User: Which surface of the target does this antibody Fv cover? The target is a phosphopantetheine attachment site from Saccharopolyspora.

Target sequence: MRNETALHEIFRGLGVADEEIQADTRLQADLGLDSTEITALELELERRFGVRIDLWSAADFSVADLDVLIEGR

Starting heavy and light chains: VH: EVQLVQSGAEVKKPGESLKISCKGSGYTSTSQFIGWVRQMPGKGLEWMGDIQPEVNYIYYSEKFKVQVTISADKSISTAYLQWSSLKASDTAMYYCARGSDDVPYAYVYWGQGTLVTVSS VL: DIVMTQTPLSLSVTPGQPASISCRSSQSLLIEGEENFLHWYLQKPGQSPQLLIYEVSNRYEGVPDRFSGSGSGTDFTLKISRVEAEDVGVYYCMQNLYELPTFGQGTKVEIK

Here is the predicted structure of the unmutated complex.
């Protein structure tokens, strides 16, 4: 993953340890992020990468999906 | 060598549907968005929207959000732009474009364009 | 939407003379700690657009060093140190902040 370090920093701010994160880790199913935490993640992605991603727009995204969506930044 | 090859020119009547395509080949990773850009006769470039085919995530310009549908079939490296009901004001050149692995934030590769003419 | 305003909209240049094109955004393109989200394209007559400058000041491969980009925040400039006949066409700035690209109106460059 190209953005692994930056994503790990953001996830640590949400209380997620680096060891909990794999490429196929799902935000809701695996990490159990609630709506408040998902909103916080969206805001951090906007602030850090200048991207606006609606993480509720489709099925539960993986960490690899986030990396792909940020790549165009 | 990366190429974006678009479907051929179209001559249509108002009210008809249309789906045009953009097929990628010789490419790098599938991590890049494929964007669609309109250029009306004698006018500038207008961004319409884009799609990330790996995740099937679509962004639309507000102007075009209800006018067109963007989709992709990643199994054949093809993105699509479609109208359910064309208007004469849809007459334009339509380009697809994408970034590269080294320059992901800008449109590095451009299709040759698809001219769509809508007249009664 | 972030509005990109180019000046001038048309430019007629004697061969070998410099040219300068301004692009102004309706809001800052600077993200704290990040590079600007501003790019320049050239569309030569009858052709698809081509990338000239990405991220404000980086020349894309094969772009001659007579092209340079500069700026920050809301104000950006493309300069051509000595205009040549092959430089004729329409120049566009584009921003892509927040995954919502917008283009400037274009600046037509001609040789007089």
């Amino acid at each position: 993953m190209r953005n692994e370090t930056a994503l790990h920093e953001i996830f640590r701010g949400l209380g997620v340890a680096d060891e909990e994160i794999q490429a196929d880790t799902r935000l809701q199913a695996d990490l159990g992020l609630d709506s408040t935490e998902i909103t916080a993640l969206e805001l951090e992605l906007e602030r850090r990468f200048g991207v606006r991603i609606d993480l509720w727009s489709a099925a539960d995204f993986s960490v690899a999906d986030l990396d792909v969506l940020i790549e165009g930044r | 060598e990366v190429q974006l090859v678009q479907s051929g020119a179209e001559v249509k009547k108002p009210g008809e549907s249309l789906k045009i395509s953009c097929k990628g080949s010789g490419y790098t990773s599938t991590s890049q968005f494929i964007g669609w850009v309109r250029q009306m006769p004698g006018k500038g470039l207008e961004w319409m929207g884009d799609i990330q085919p790996e995740v099937n995530y679509i962004y639309y310009s507000e102007k075009f959000k209800v006018q067109v549908t963007i989709s992709a079939d990643k199994s054949i490296s093809t993105a699509y732009l479609q109208w359910s009901s064309l208007k004469a004001s849809d007459t334009a050149m339509y380009y697809c474009a994408r970034g590269s692995d080294d320059v992901p934030y800008a449109y590095v590769y451009w299709g040759q364009g698809t001219l769509v003419t809508v007249s009664s | 939407d972030i509005v990109m305003t180019q000046t001038p909209l048309s430019l007629s240049v004697t061969p070998g003379q410099p040219a300068s094109i301004s692009c102004r955004s309706s809001q800052s393109l600077l993200i704290e700690g990040e590079e600007n989200f501003l790019h320049w394209y050239l569309q030569k007559p009858g052709q698809s657009p081509q990338l000239l400058i990405y991220e404000v000041s980086n020349r894309y491969e094969g772009v001659p060093d007579r092209f340079s980009g500069s700026g920050s925040g809301t104000d950006f400039t493309l300069k051509i140190s000595r205009v040549e006949a092959e430089d004729v066409g329409v120049y566009y700035c584009m921003q892509n902040l927040y995954e919502l690209p917008t283009f400037g109106q274009g600046t037509k460059v001609e040789i007089k």

Advisor: It covers parts of two helices, the loop between them and the C-terminal tail. The heavy chain lies over target Ile53, Phe61, Val68 and Leu69, and the light chain around target Gly50. All structures and outcomes here are computed, not measured. Numbering runs sequentially along each chain.

User: What does heavy-chain Ser31Lys do together with light-chain Ile31Val/Asn36Lys?

Advisor: The serine hydrogen-bonds to target Glu71, the isoleucine rests against target Gly50, and the asparagine has no steady contact. Predicted binding is improved, and this variant becomes the parent sequence. The valine keeps the Gly50 contact, light-chain Lys36 finds no lasting partner, and heavy-chain Lys31 sits near the like charge of target Arg2. These contacts do not explain the gain, and no single replacement can be credited.

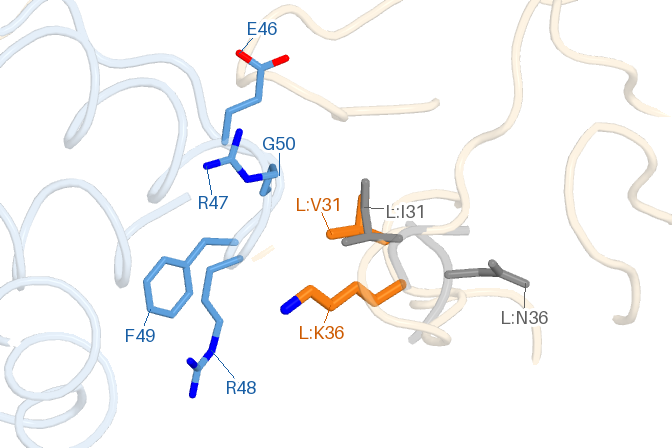
Light-chain Ile31Val/Asn36Lys is shown with target Glu46 to Gly50, old side chains in gray, new ones in orange and target residues in blue. Each close-up shows one of several predicted models, with close polar atoms joined by dashes; the discussion ignores those that don't recur across predictions.

User: And heavy-chain Asp101Gln/Tyr105Val with light-chain Val31Asp?

Advisor: The original residues respectively graze target Arg2, lie against Arg73 and cover Gly50. Predicted binding is much weaker. Heavy-chain Val105 and light-chain Asp31 only skim their partners, and heavy-chain Tyr59 loses its hydrogen bond to the target Arg52 backbone. Looser packing may be responsible, though the three effects cannot be separated.

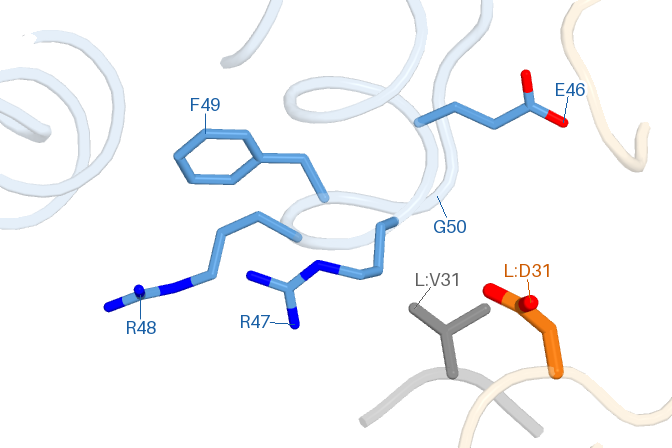
Light-chain Val31Asp is shown with target Glu46 to Gly50.

User: What about heavy-chain Phe33Ile?

Advisor: This CDR-H1 ring touches target Leu69, Gly72 and Arg73. The predicted effect is strongly negative, and the antibody can no longer be placed reliably. A shorter, branched side chain may be unable to span the helix end and tail.

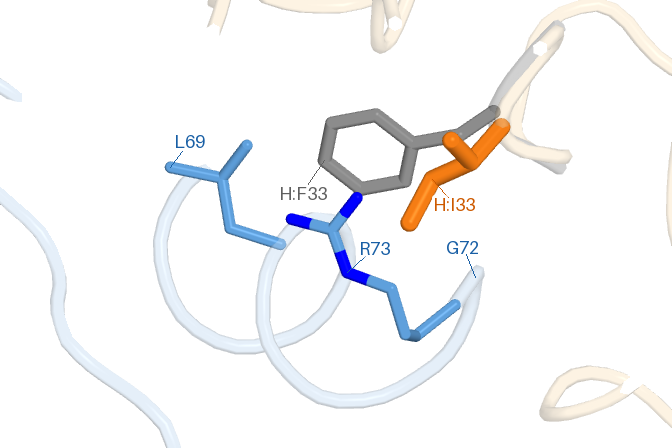
Heavy-chain Phe33Ile is overlaid on the parent's pose beside target Leu69, Gly72 and Arg73.

User: How does heavy-chain Val55Arg fare?

Advisor: The valine, in CDR-H2, nestles among target Phe61, Asp65, Val68 and Leu69. The variant is far inferior by the score, with no dependable binding geometry. Despite the nearby aspartate, this mostly hydrophobic patch probably cannot accommodate a long, charged side chain.

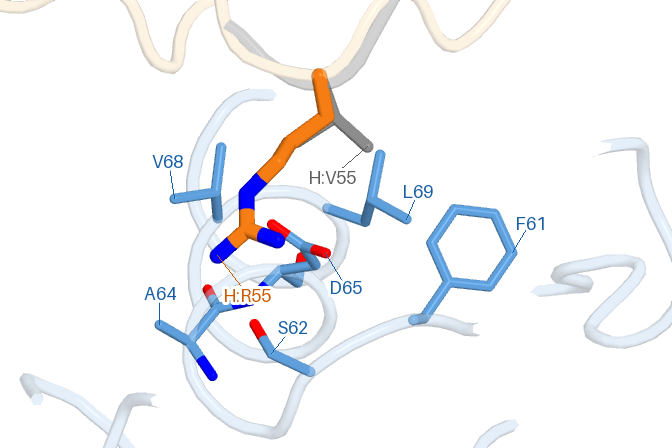
Heavy-chain Val55Arg is overlaid on the parent's pose among target Phe61, Asp65, Val68 and Leu69.

User: What happens with light-chain Phe37Leu?

Advisor: This CDR-L1 ring only brushes target Phe49 and Gly50. Predicted binding is greatly reduced, and the arrangement of the complex becomes uncertain. Such slight contacts do not explain the loss; the ring may help support the surrounding loops.

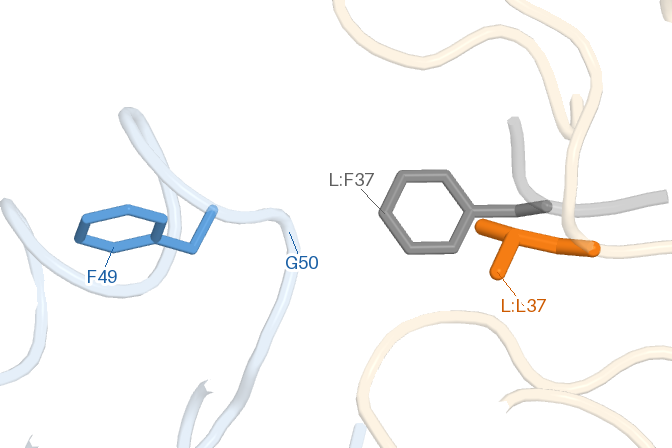
Light-chain Phe37Leu is shown with target Phe49 and Gly50.

User: And heavy-chain Phe33Arg?

Advisor: The phenylalanine lies against target Leu69, Gly72 and Arg73. Predicted binding is essentially unchanged, so the parent sequence stays. Arginine still touches Gly72 and Arg73 and hydrogen-bonds to the backbones of Leu69 and Gly72. Its reach and flat end group may let it stand in for the ring where isoleucine cannot.

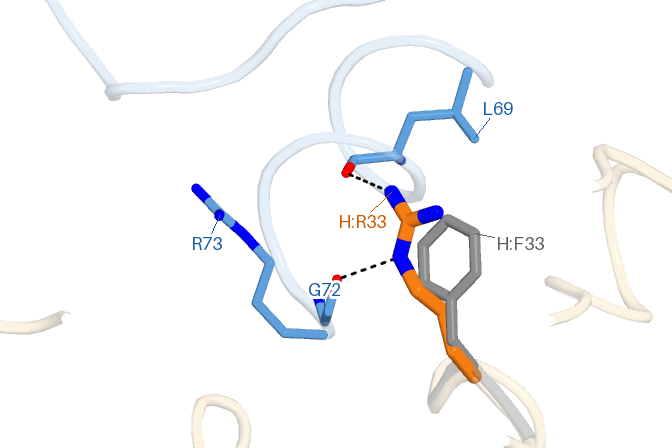
Heavy-chain Phe33Arg is shown with target Leu69, Gly72 and Arg73.

User: What does heavy-chain Tyr57His do?

Advisor: This CDR-H2 tyrosine covers target Ile53, Phe61 and Leu69 and hydrogen-bonds to the Asp54 backbone. The replacement is predicted to weaken binding. Histidine keeps only the Leu69 contact, probably being too short to fill the hydrophobic patch and reach the backbone.

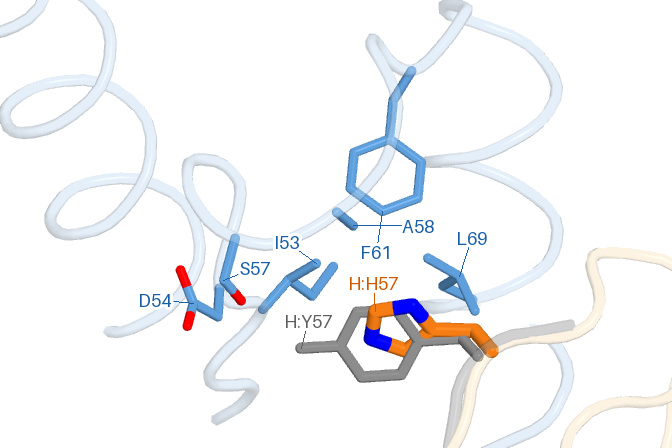
Heavy-chain Tyr57His is shown with target Ile53, Asp54, Phe61 and Leu69.

User: And light-chain Tyr98His?

Advisor: This CDR-L3 tyrosine lies across target Glu46, Gly50 and Arg52, with a backbone-to-backbone hydrogen bond to Gly50. Predicted binding is reduced. Histidine keeps that bond and adds others to Glu46 and Arg52, but stops packing against Gly50, while light-chain Glu99 leaves target Val51. The new bonds, which compete with water, may not repay the lost packing.

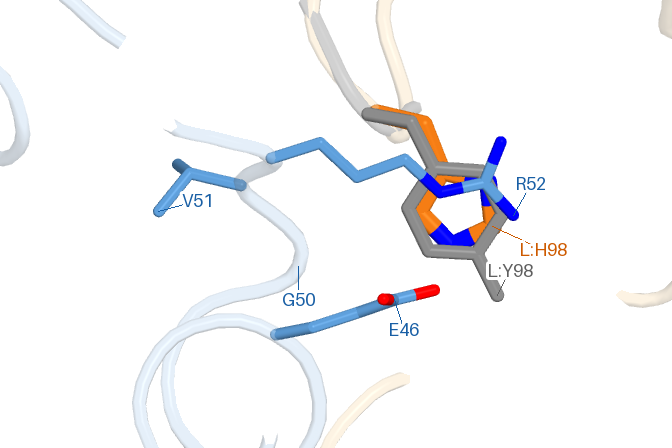
Light-chain Tyr98His is shown with target Glu46, Gly50, Val51 and Arg52.

User: How about heavy-chain Gln52Asn?

Advisor: The glutamine, in CDR-H2, touches target Val68 and Leu69. Predicted binding is much stronger, and this becomes the parent sequence. Asparagine touches only Leu69, while heavy-chain Lys31 and Glu54 now meet target Val68 and heavy-chain Tyr105 reaches target Gly72. Some contacts lapse, including those of heavy-chain Phe33 with the tail. Removing one methylene plausibly lets neighbouring residues settle against the helix.

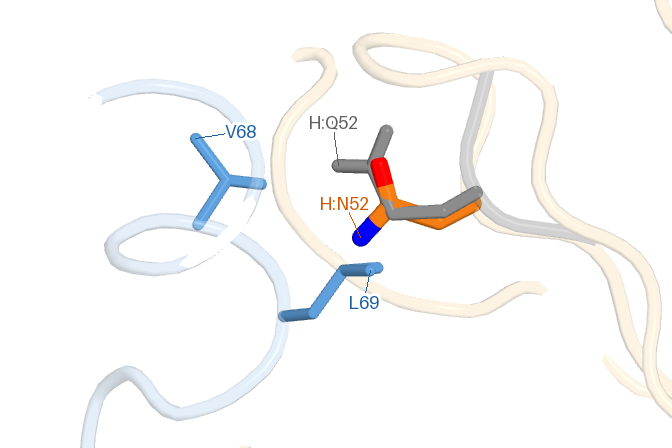
Heavy-chain Gln52Asn is shown with target Val68 and Leu69.

User: What about light-chain Glu34Arg?

Advisor: This CDR-L1 glutamate has no persistent target contact. The predicted effect is strongly negative, leaving no trustworthy placement of the antibody. Direct contacts offer no explanation, although reversing the charge could be unfavorable near an arginine-rich target surface.

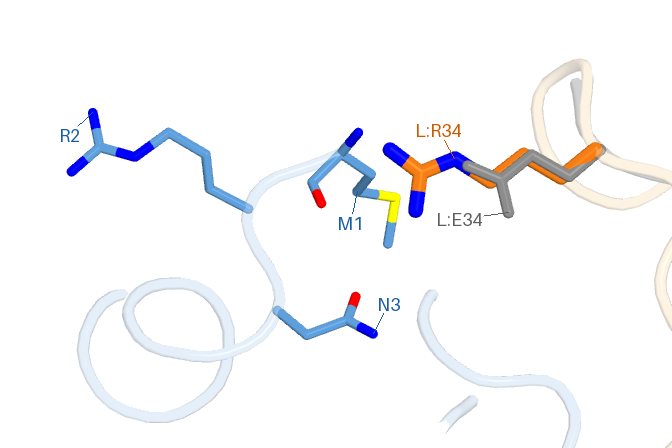
Light-chain Glu34Arg is overlaid on the parent's pose, with target Met1, Arg2 and Asn3.

User: How does light-chain Tyr98Gln fare?

Advisor: Here the tyrosine touches target Glu46 and Arg52 and bonds to Gly50 through its backbone. The variant is inferior by the score. Glutamine retains the backbone bond and the Arg52 contact and hydrogen-bonds to Glu46. As with histidine, a polar bond seems a poor substitute for the broad ring.

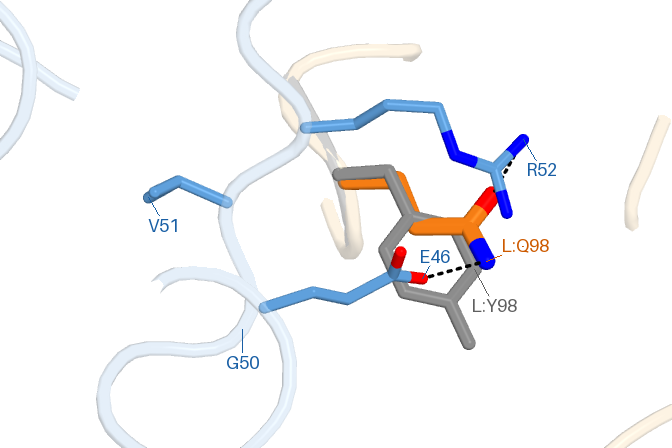
Light-chain Tyr98Gln is shown with target Glu46, Gly50, Val51 and Arg52.

User: And heavy-chain Pro104His with light-chain Glu34Val/Tyr98Arg?

Advisor: The proline grazes target Glu71 and Gly72, the glutamate has no steady partner, and the tyrosine meets target Glu46, Gly50 and Arg52. Predicted binding is much weaker. The histidine hydrogen-bonds to target Arg2 and the Glu71 backbone, the valine makes no lasting contact, and the arginine forms a salt bridge with target Glu46. Losing the proline's rigidity, the negative charge or the ring may outweigh these bonds, but this variant cannot tell which.

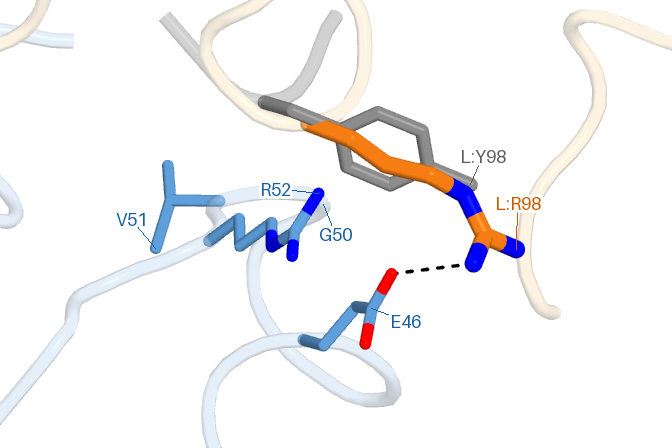
Light-chain Tyr98Arg is shown with target Glu46, Gly50, Val51 and Arg52.

User: What does heavy-chain Tyr105Trp do?

Advisor: This CDR-H3 tyrosine hydrogen-bonds to the backbones of target Leu69 and Glu71 and lies along Glu71 to Arg73. Predicted binding is about the same, and the replacement is not kept. Tryptophan loses those bonds but extends its contact to target Ile70, so added surface may offset the loss.

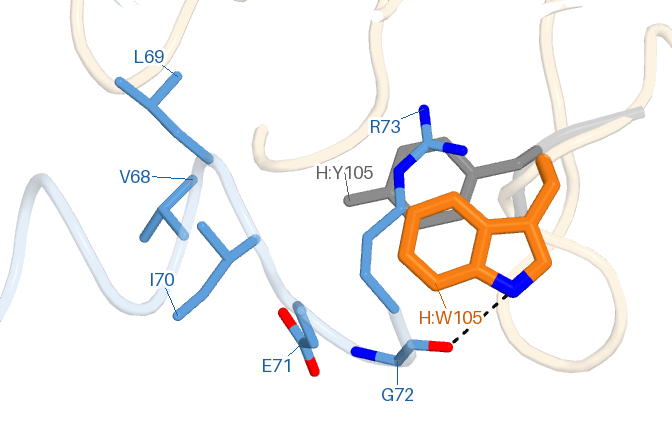
Heavy-chain Tyr105Trp is shown with target Val68 to Arg73.

User: And light-chain Leu97Tyr?

Advisor: The leucine, in CDR-L3, rests on target Gly50. The replacement is predicted to weaken binding greatly. Tyrosine keeps that contact, but target Arg73 switches its salt bridge from light-chain Glu99 to heavy-chain Asp50, and heavy-chain Tyr105 loses target Gly72. The larger ring may disturb how the tail sits between the chains.

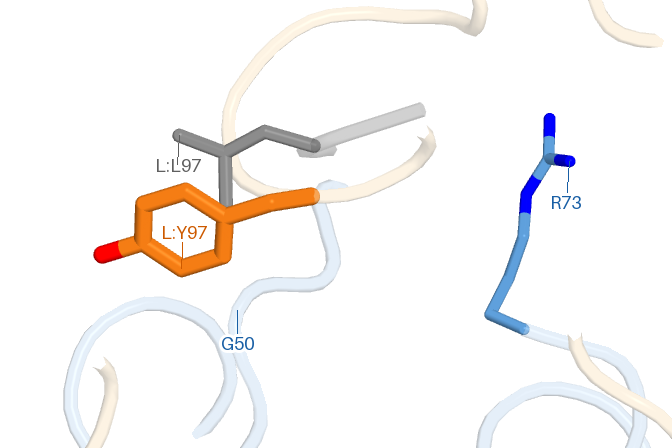
Light-chain Leu97Tyr is shown with target Gly50 and Arg73.

User: What does heavy-chain Val55Arg do in the current parent sequence?

Advisor: The valine still sits among target Phe61, Asp65, Val68 and Leu69. Predicted binding is again greatly reduced, with no reliable model of the complex. The same result with either glutamine or asparagine at heavy-chain position 52 suggests a local mismatch of size and polarity.

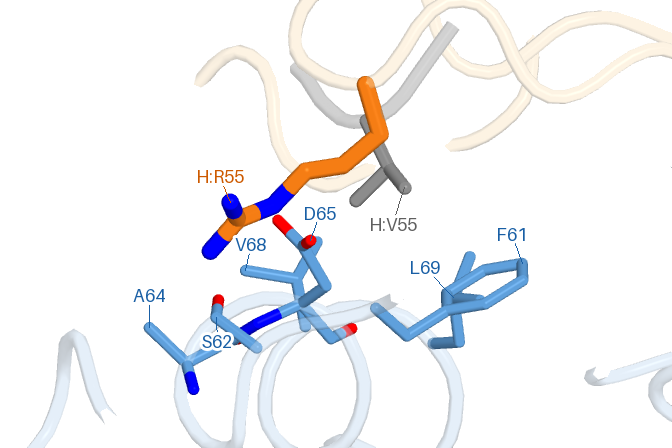
Heavy-chain Val55Arg is overlaid on the current parent's pose among target Phe61, Asp65, Val68 and Leu69.

User: How about heavy-chain Tyr105Lys?

Advisor: The tyrosine runs along target Glu71 to Arg73, bonding to the Leu69 and Glu71 backbones. Predicted binding is improved, and the replacement is kept. Lysine touches Glu71 and hydrogen-bonds to the Leu69 and Ile70 backbones. Heavy-chain Gln32 gains a bond to the target Gly72 backbone, while light-chain Glu99 loses its salt bridge. The positive amine probably suits the exposed carbonyls at the helix's C-terminal end.

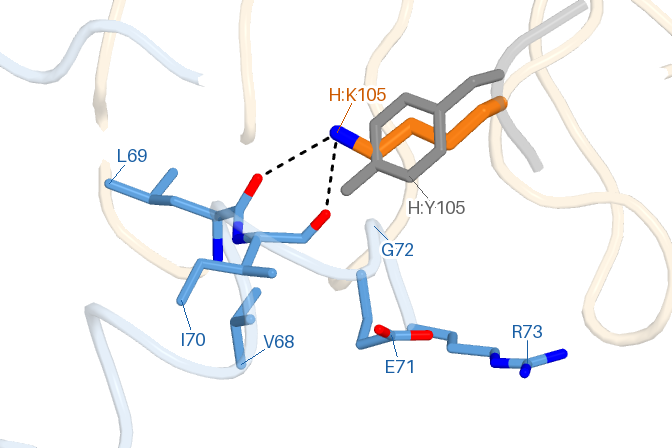
Heavy-chain Tyr105Lys is shown with target Val68 to Arg73.

User: Which variant ranks best overall?

Advisor: The one combining heavy-chain Ser31Lys/Gln52Asn/Tyr105Lys with light-chain Ile31Val/Asn36Lys. Its predicted binding is much stronger than that of the starting design, and its interface is modelled with confidence.

Its sequence: VH: EVQLVQSGAEVKKPGESLKISCKGSGYTSTKQFIGWVRQMPGKGLEWMGDINPEVNYIYYSEKFKVQVTISADKSISTAYLQWSSLKASDTAMYYCARGSDDVPKAYVYWGQGTLVTVSS VL: DIVMTQTPLSLSVTPGQPASISCRSSQSLLVEGEEKFLHWYLQKPGQSPQLLIYEVSNRYEGVPDRFSGSGSGTDFTLKISRVEAEDVGVYYCMQNLYELPTFGQGTKVEIK

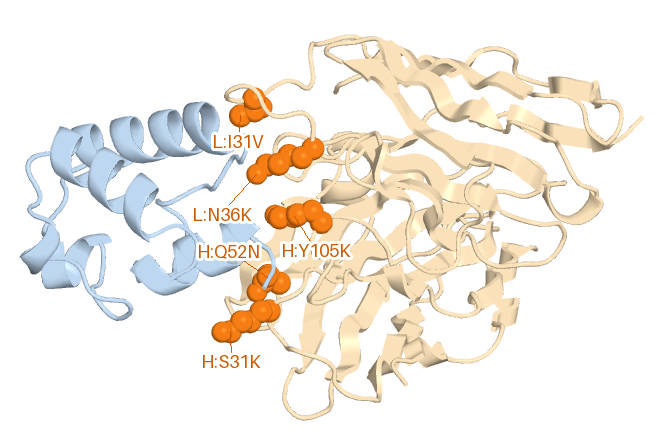
The whole complex shows the target in pale blue, the binder in pale orange and the replaced side chains as orange spheres.

User: What does this target want from a binder?

Advisor: The predictions favor hydrophobic cover around target Phe61 and Leu69, from a compact heavy-chain Val55 and a full-sized heavy-chain Tyr57, with the short heavy-chain Asn52 alongside. At the helix end, they favor lysine over tyrosine or tryptophan at heavy-chain position 105, and a side chain with reach, phenylalanine or arginine, at heavy-chain position 33. Around target Gly50, they favor the aliphatic light-chain Leu97 and the broad ring of light-chain Tyr98.

They disfavor arginine in the hydrophobic patch, isoleucine at heavy-chain position 33, a bulky ring at light-chain position 97, and smaller polar substitutes for heavy-chain Tyr57 or light-chain Tyr98. They also favor keeping light-chain Glu34 and Phe37, so sparse contact with the target does not make a position safe to change.